Side-chain swaps in a nanobody modelled against a Pseudomonas Tsi6 domain-containing protein

Target sequence: MITIRSTQMDALQRERYLKYARRLVPEVQNSCSVMVQAETENTLLEKILLNLQQAEQYGLFEDRHTKVFVECCFLLGADFHLQPDINKVLNSEGLTADMKVFQMLKKIDASFI

Starting nanobody (VHH): QVQLQESGGGSVQAGGSLTLSCAASGYTESPDTMGWFRQAPGKENEGVAAIKISDGSTTYADSVKGRFTISRDNAKDTVYLRMNSLKPEDTAIYYCASLFIDYRGLSSPVYWGQGTQVTVSS

Predicted structure:
Amino acid sequence: MITIRSTQMDALQRERYLKYARRLVPEVQNSCSVMVQAETENTLLEKILLNLQQAEQYGLFEDRHTKVFVECCFLLGADFHLQPDINKVLNSEGLTADMKVFQMLKKIDASFI
Amino acid sequence: QVQLQESGGGSVQAGGSLTLSCAASGYTESPDTMGWFRQAPGKENEGVAAIKISDGSTTYADSVKGRFTISRDNAKDTVYLRMNSLKPEDTAIYYCASLFIDYRGLSSPVYWGQGTQVTVSS
């Protein structure tokens, strides 16, 4: 796994995430309509871009995983992934992305409030 | 397609009570948990109360413990939030939500309703 931290690499990473974020905008507007109703397309895009960047740090790249992560951010709050039990799952080196999402949802269910 | 519809919101004075309802439809397998969330102007979404469908167990945010009660009616696929001793700080849009842990076959593991406004004046 390679960590990229240069300014040029940040710009490349942002362009890649913009592609994903633009694809997700209409999906989030549909699935999270009430939560994002007052958002402009630009502010929603910026929020989704940040959420995708966070998801990639946890090893979540595919649409089926990143969409779940983004929706949880809007439903549960942008920092939901920092709760200790959830964060431990997302940072696990021994779990596949599918297992991370499944275990994340189990932890959310166990502490669903 | 899963749909959740909230009702029962409105305006009350501090100390008053309201009961919110959430009618659920459009699923073939029950969710694992249903709950209530709220968002006050300019604030992050906050979990309020949840009920686990399998055993009826409940959880509450510390800010509402002793004042709010979540319950369900399985025959009607309806979840309720009884809110007593309301405070101005409880003013928010309240959303019903459902969680499916094994969500394969669904478009999302989480569904929520359109929200219902609760306003508590001092």

The site was a mostly helical surface of the Tsi6 domain-containing protein. It included the hydrophobic Val34, Met35, Val68, Leu75, Phe102, Leu105 and Ile108, the acidic Glu71 and Asp109, and Phe112 and Ile113 in the C-terminal tail. Nothing here was measured: the structures were predicted, and each effect came from comparing the modelled interfaces.

A script chose the swaps and built each variant on the incumbent, the best design up to that point. Numbering is sequential along each chain, with no antibody scheme. Residues below belong to the nanobody unless marked as the target's.

I101F changed a CDR3 isoleucine that lay against the target's Phe102, Leu105, Lys106 and Asp109. Computed binding went down sharply. The complex could no longer be modelled with confidence, so there were no new contacts to read. Phenylalanine is also hydrophobic, which suggests that the trouble was the size or shape of its rigid ring.

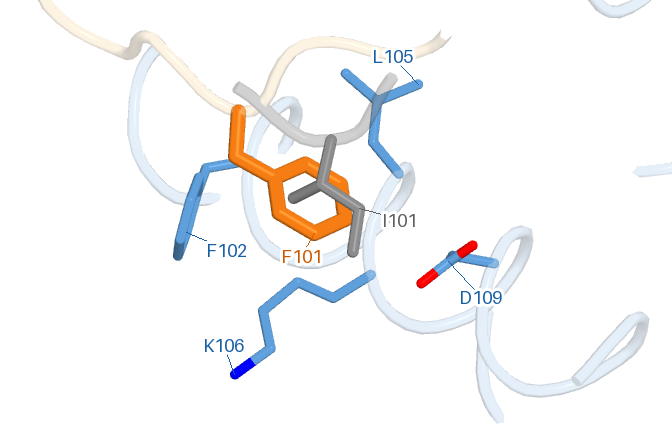
I101F beside the target's Phe102, Leu105, Lys106 and Asp109, with the old side chain in gray, the new one in orange and target residues in blue. Throughout, dashed lines are the polar contacts of just the one model drawn; the text counts only contacts that most of the models share.

The next variant combined T33L, A97V and F100I. Thr33 in CDR1 hydrogen-bonded to the target's Asp109 and touched its Phe112, while Ala97 and Phe100 in CDR3 only grazed the target's Phe112 and Leu105, respectively. The set was predicted to be strongly deleterious, and no reliable binding mode emerged. Leucine cannot make threonine's hydrogen bond, and two side chains grew near the same target ring, but no single swap could be blamed.

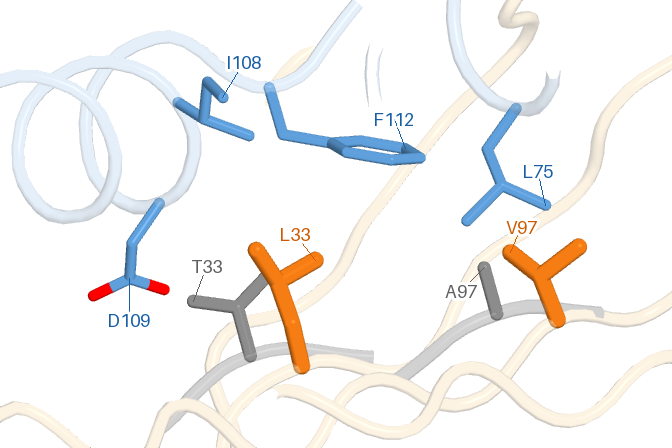
T33L and A97V with the target's Leu75, Ile108, Asp109 and Phe112.

L99Y and S107G were both in CDR3. Leu99 rested against the target's Ile108, Asp109 and Phe112, and Ser107 made a backbone hydrogen bond to the target's Lys67. Predicted binding was much weaker, with the nanobody's placement left uncertain. Tyrosine may have been too bulky for leucine's space, or glycine may have loosened the loop.

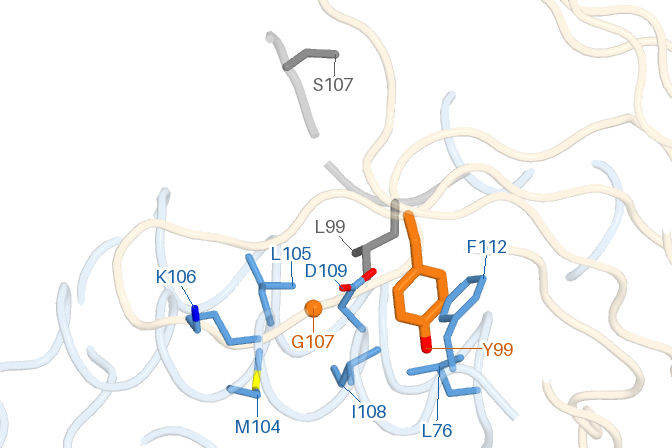
L99Y and S107G laid onto the earlier design's pose, near the target's Leu105, Ile108, Asp109 and Phe112.

L99V, F100M and I101K rewrote the CDR3 stretch that covered the target from Phe102 to Phe112. This variant underperformed badly in silico and gave no dependable complex. Valine has less reach than leucine, and lysine brought charge to a partly nonpolar patch. Either could have outweighed any attraction to the target's Asp109.

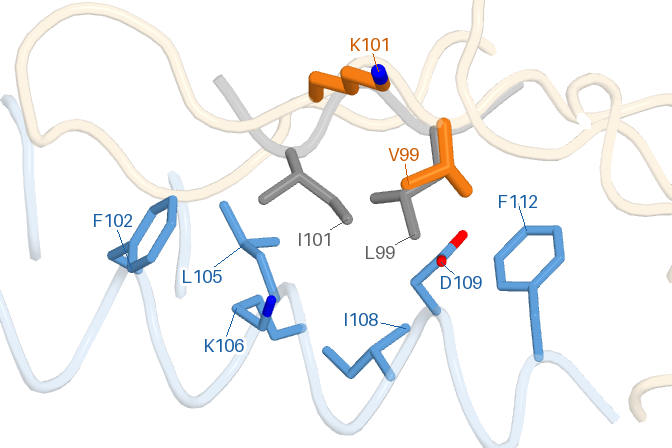
I101K and L99V on the earlier design's pose, with the target's Phe102, Leu105, Lys106, Ile108, Asp109 and Phe112.

T33M, T59Y and P109L touched all three CDRs. Thr33 had its hydrogen bond to the target's Asp109, Thr59 in CDR2 brushed the target's Ile113, and Pro109 in CDR3 sat against the target's Val68 and Leu105. The combination was computed to be highly unfavorable. With no trustworthy structure, crowding by the three larger side chains was only a guess.

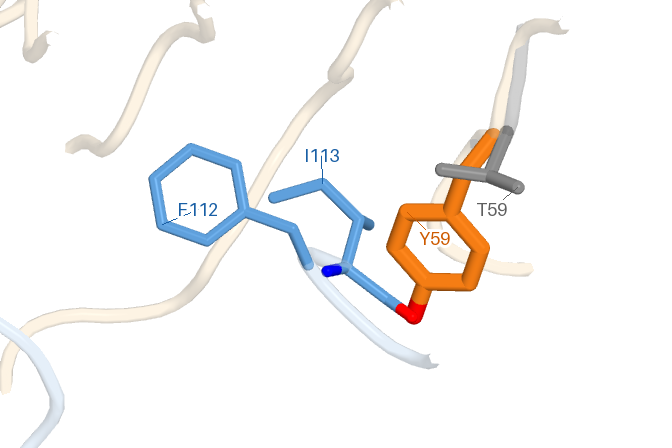
T59Y on the earlier design's pose, next to the target's Phe112 and Ile113.

L99D, alone, put an acid in place of the leucine contacting the target's Ile108, Asp109 and Phe112. Computed binding fell steeply, and the model could not settle on an arrangement. The likely cost was twofold: hydrophobic contact was removed, and a negative charge arrived beside the target's own aspartate.

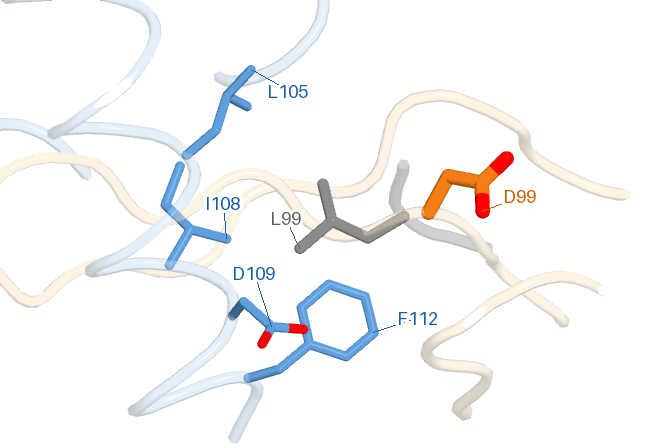
L99D on the earlier design's pose, among the target's Leu105, Ile108, Asp109 and Phe112.

T59F came paired with Y103F. Thr59 had only its light touch on the target's Ile113, whereas Tyr103 in CDR3 hydrogen-bonded to the backbone of the target's Arg64 and leaned on its Val68 and Leu105. The pair was predicted to be very deleterious, leaving no credible docked structure. The missing tyrosine hydroxyl was a plausible cause, as was the new ring at position 59.

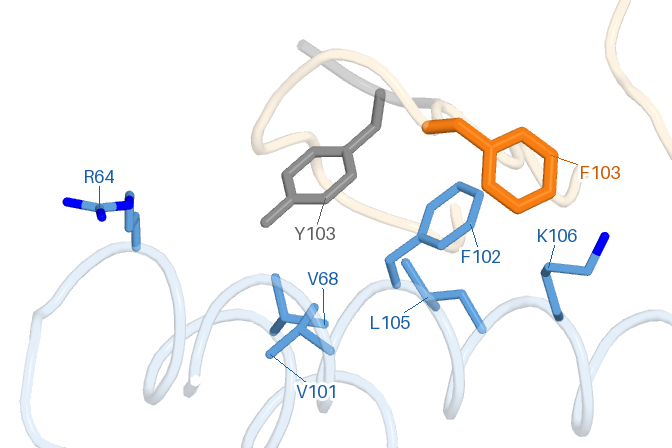
Y103F on the earlier design's pose, with target residues including Arg64, Val68 and Leu105.

T59Q, Y103F and V110P revisited those two positions and added Val110, a CDR3 residue touching the target's Leu75. Predicted binding was far weaker, again without a reliable complex. Sharing Y103F with the previous variant cast suspicion on the lost hydroxyl, but both also changed Thr59, and proline could have distorted the backbone here.

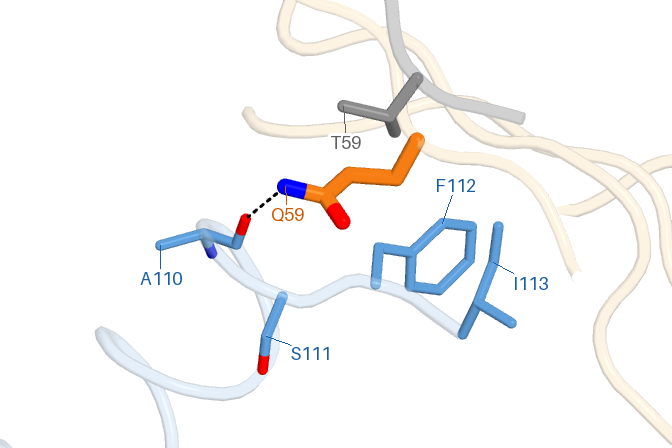
T59Q near the target's Ala110, Ser111, Phe112 and Ile113.

D32S, G35A and S108L went in together. In CDR1, Asp32 just reached the target's Asp109 and Gly35 just reached its Phe112. In CDR3, Ser108 hydrogen-bonded to the target's Glu71. Computed binding went up sharply, and this became the incumbent. Ser32 now hydrogen-bonded to the target's Asp109, Ala35 pressed against its Phe112, and Leu108 met its Leu105.

The nanobody also shifted. In the framework, Phe37 gained contact with the target's Met35, while Gln39 and Asn45 formed hydrogen bonds to the target's Gln37 and Val34 backbone, respectively. Thr33 lost its hydrogen bond, Leu99 left the target's Asp109, and Ile101 left its Phe102. Relief of acid-to-acid repulsion and added nonpolar contact probably both helped, though the credit belonged to the set.

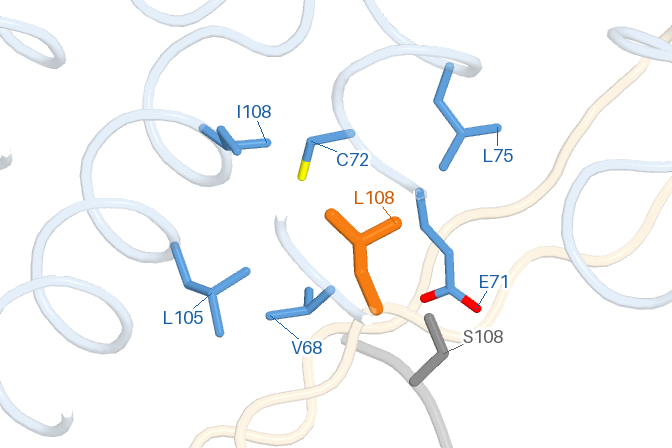
S108L with the target's Val68, Glu71, Cys72, Leu75, Leu105 and Ile108.

P109S replaced a proline that had no persistent target contact in the shifted arrangement. It outperformed the incumbent in silico and was carried forward. Serine made no steady contact either, but Phe37, Ala97 and Leu99 gained contacts with the target's Ile113, Phe112 and Ile108, respectively, while framework Trp112 left the target's Leu75. The effect looked indirect, perhaps because a less constrained CDR3 could settle more closely.

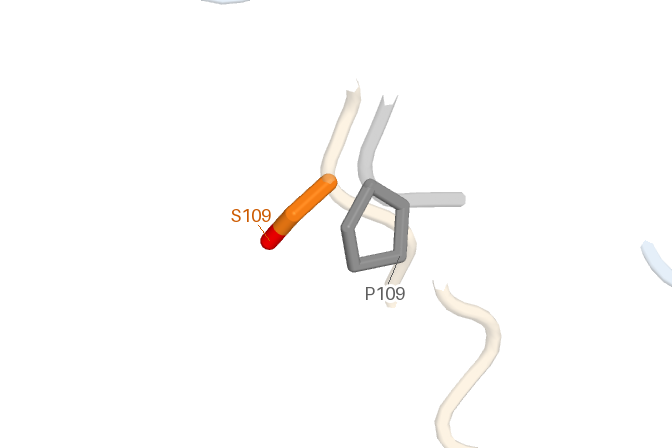
P109S, with no target residue close enough to be drawn.

A50W, L108M and V110S came next. Ala50 in CDR2 touched the target's Ile113, Leu108 by now lay among its Glu71, Leu75, Leu105 and Ile108, and Val110 met its Leu75 and Phe112. The trio was computed to be strongly unfavorable. Trp50 only skimmed the target's Phe112, Met108 contacted its Cys72, Leu75, Leu76 and Ile108, and Ser110 hydrogen-bonded to its Ser31 backbone. Ser32 lost its hydrogen bond, and both Ala35 and Phe37 came off the target's Phe112. New contacts apparently could not pay for disturbing the fit around that ring.

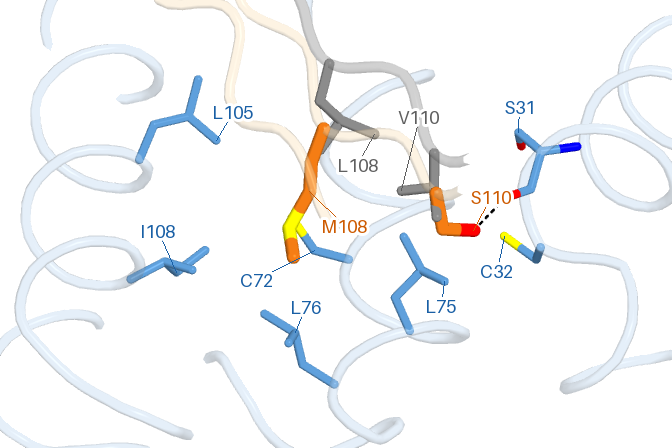
L108M and V110S with target residues including Ser31, Cys72, Leu75, Leu76 and Ile108.

M34E and K52T changed a CDR1 methionine with no lasting target contact and a CDR2 lysine that formed a salt bridge with the target's Asp109. Predicted binding was stronger, so both swaps joined the incumbent. Neither new residue contacted the target consistently, and Leu108 lost touch with the target's Leu75. The contacts did not explain the gain, though the salt bridge was evidently dispensable in this design.

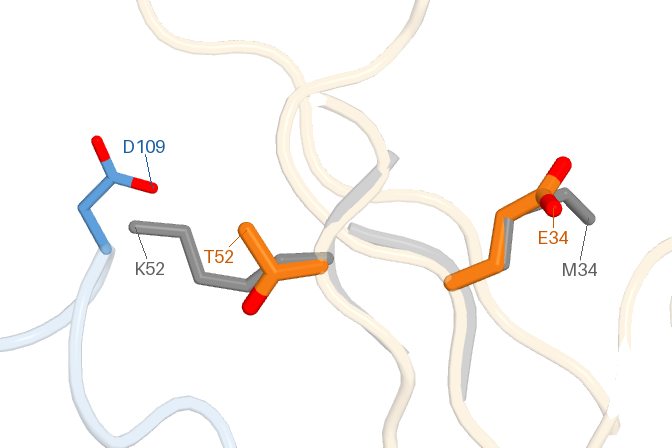
K52T and M34E with the target's Asp109.

S32D, T52K and L108R restored two starting residues and added an arginine. Ser32 had been hydrogen-bonded to the target's Asp109, Thr52 had no steady partner, and Leu108 touched the target's Glu71, Leu105 and Ile108. Computed binding dropped a long way. The Lys52 salt bridge returned, but Asp32 put a like charge near the same target aspartate, and Arg108 made only glancing contacts. Ala97 and Leu99 also lost hydrophobic contacts. Repulsion and a charge in a largely nonpolar patch were both reasonable suspects.

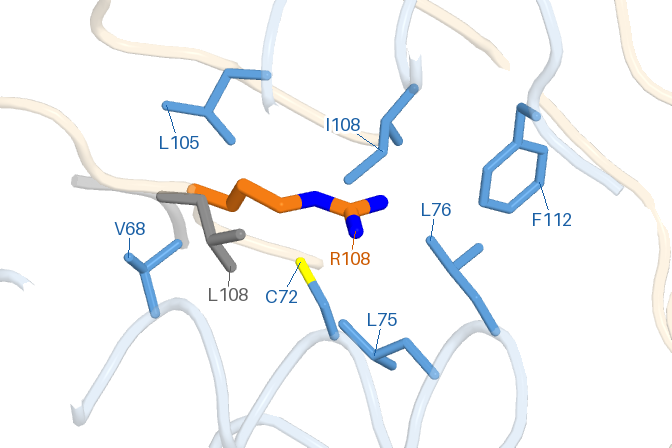
L108R among target residues including Val68, Leu75, Leu105, Ile108 and Phe112.

A97E and I101P altered the alanine against the target's Phe112 and the isoleucine against its Leu105 and Asp109. This variant fell far short of the incumbent in silico. Glu97 merely brushed the target's Leu75 and Pro101 its Asp109, while Phe37, Leu99 and Leu106 lost contacts with the target's Ile113, Ile108 and Leu105, respectively. An acid probably suited the aromatic surface poorly, and proline may have bent the loop away.

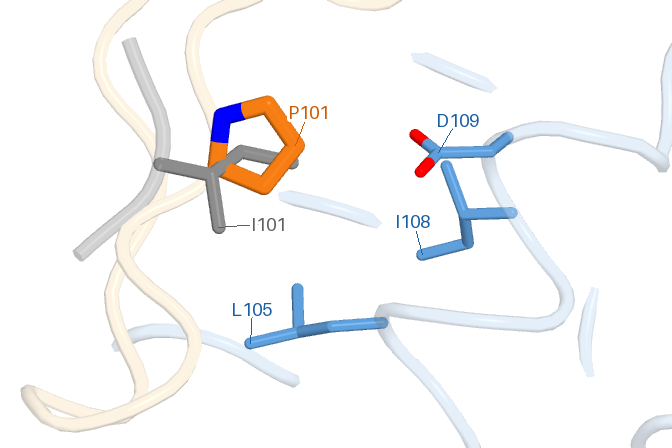
I101P with the target's Leu105, Ile108 and Asp109.

T33W, L106I and L108N were tried as a group. Thr33 touched the target's Phe112, Leu106 in CDR3 covered its Asp98, Phe102 and Leu105, and Leu108 met its Glu71, Leu105 and Ile108. The group was predicted to be severely deleterious, and no convincing complex formed. Tryptophan's bulk, isoleucine's different branching or asparagine's polarity could each have contributed.

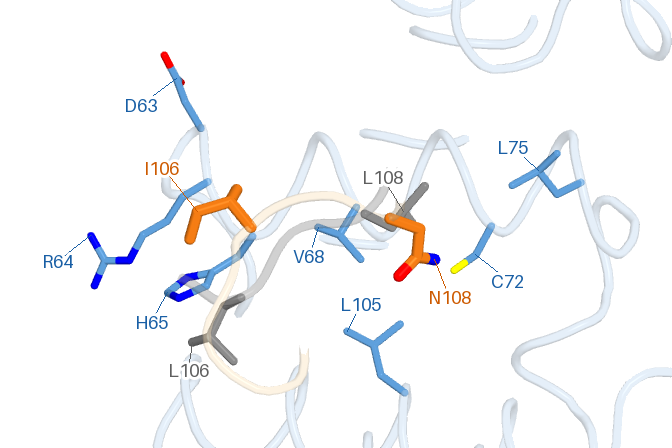
L106I and L108N with target residues including Val68, Cys72, Leu75 and Leu105.

A35Y and Y103D exchanged a small side chain for a ring and a ring for an acid. Ala35 contacted the target's Phe112, while Tyr103 now lay along its Phe102, Leu105 and Lys106 and hydrogen-bonded to its Asp109. Predicted binding weakened greatly. Tyr35 still reached the target's Phe112, but Asp103 held no steady contact, Ser32 lost its hydrogen bond, and Thr33 and Phe37 lost contacts with the target's tail. Losing the ring and hydroxyl at 103 likely hurt, and Tyr35 may have displaced its neighbors.

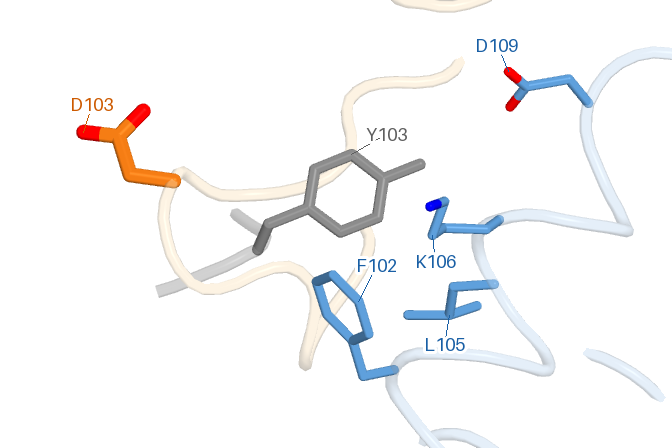
Y103D with the target's Phe102, Leu105, Lys106 and Asp109.

A35I, S107A and L108I involved Ala35 on the target's Phe112, Ser107 at the edge of its Val68 and Leu105, and Leu108 on its Glu71, Leu105 and Ile108. The result was predicted to be about neutral, and the incumbent stayed. Ile35 kept the ring contact, Ala107 remained peripheral, and Ile108 touched the target's Val68 and Glu71. Thr33 and Thr52 gained hydrogen bonds to the target's Asp109 as Ser32 lost its own. Gains and losses seemed to cancel, with aliphatic side chains tolerated at 35 and 108.

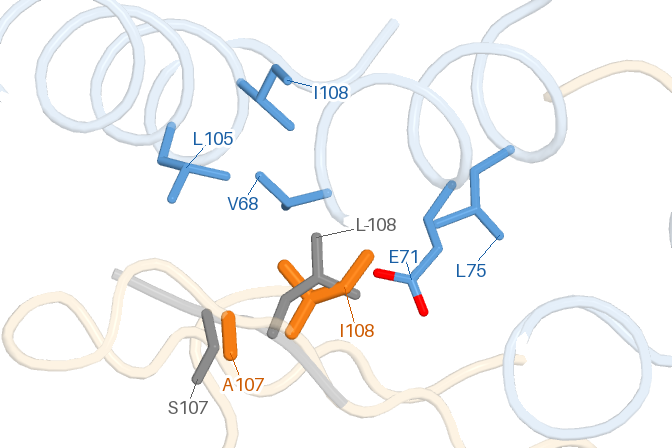
L108I and S107A with the target's Val68, Glu71, Leu75, Leu105 and Ile108.

E29G and T33A trimmed two CDR1 residues, a glutamate with no regular target contact and the threonine touching the target's Phe112. Computed binding hardly moved, and neither swap was kept. Ala33 preserved the contact. Ser32 lost its hydrogen bond, but Thr52 gained bonds to the backbone of the target's Asp109 and Ala110, which may have compensated. The hydroxyl at 33 appeared unnecessary in this design.

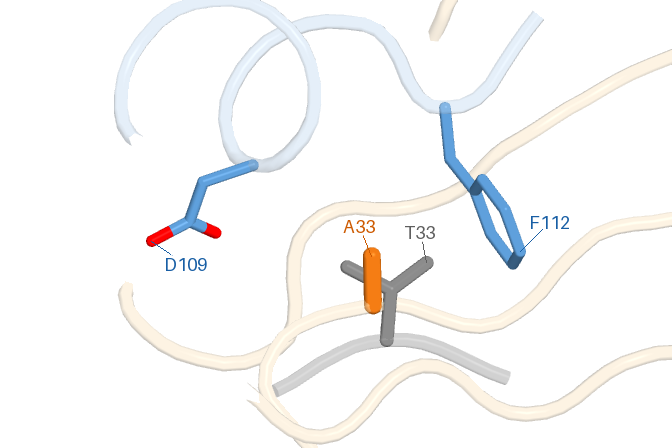
T33A with the target's Asp109 and Phe112.

The best design overall carried D32S, M34E, G35A, K52T, S108L and P109S. Its predicted binding was far stronger than that of the starting nanobody, and its interface was modelled with confidence.

Final nanobody: QVQLQESGGGSVQAGGSLTLSCAASGYTESPSTEAWFRQAPGKENEGVAAITISDGSTTYADSVKGRFTISRDNAKDTVYLRMNSLKPEDTAIYYCASLFIDYRGLSLSVYWGQGTQVTVSS

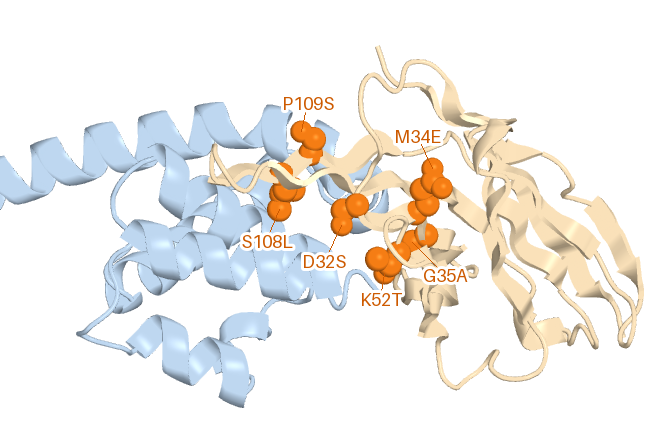
The whole final complex, with the target in pale blue, the nanobody in pale orange and side chains that differ from the start as orange spheres.

For this target, the predictions favored a close hydrophobic fit around its Leu105, Ile108, Phe112 and Ile113. CDR3 supplied aliphatic side chains through Leu99, Ile101, Leu106, Val110 and Leu108, where isoleucine was also tolerated, along with the ring and hydroxyl of Tyr103. The small Thr33, Ala35, Ala50 and Ala97 joined Phe37 around the target's tail. Framework Gln39, Asn45, Tyr95 and Trp112 covered the target's Ser31 to Gln37 region, although they were never varied. The favored designs met the target's Asp109 with neutral hydrogen-bond donors such as Ser32 and Tyr103, needed no salt bridge from position 52, and preferred serine to proline at nanobody position 109.

The clearest things to avoid, each tested alone on the starting design, were aspartate at 99 and phenylalanine at 101. Evidence from combined swaps also argued against acids at 32, 97 or 103, large side chains at 33 or 50, tyrosine at 35, and arginine or asparagine at 108.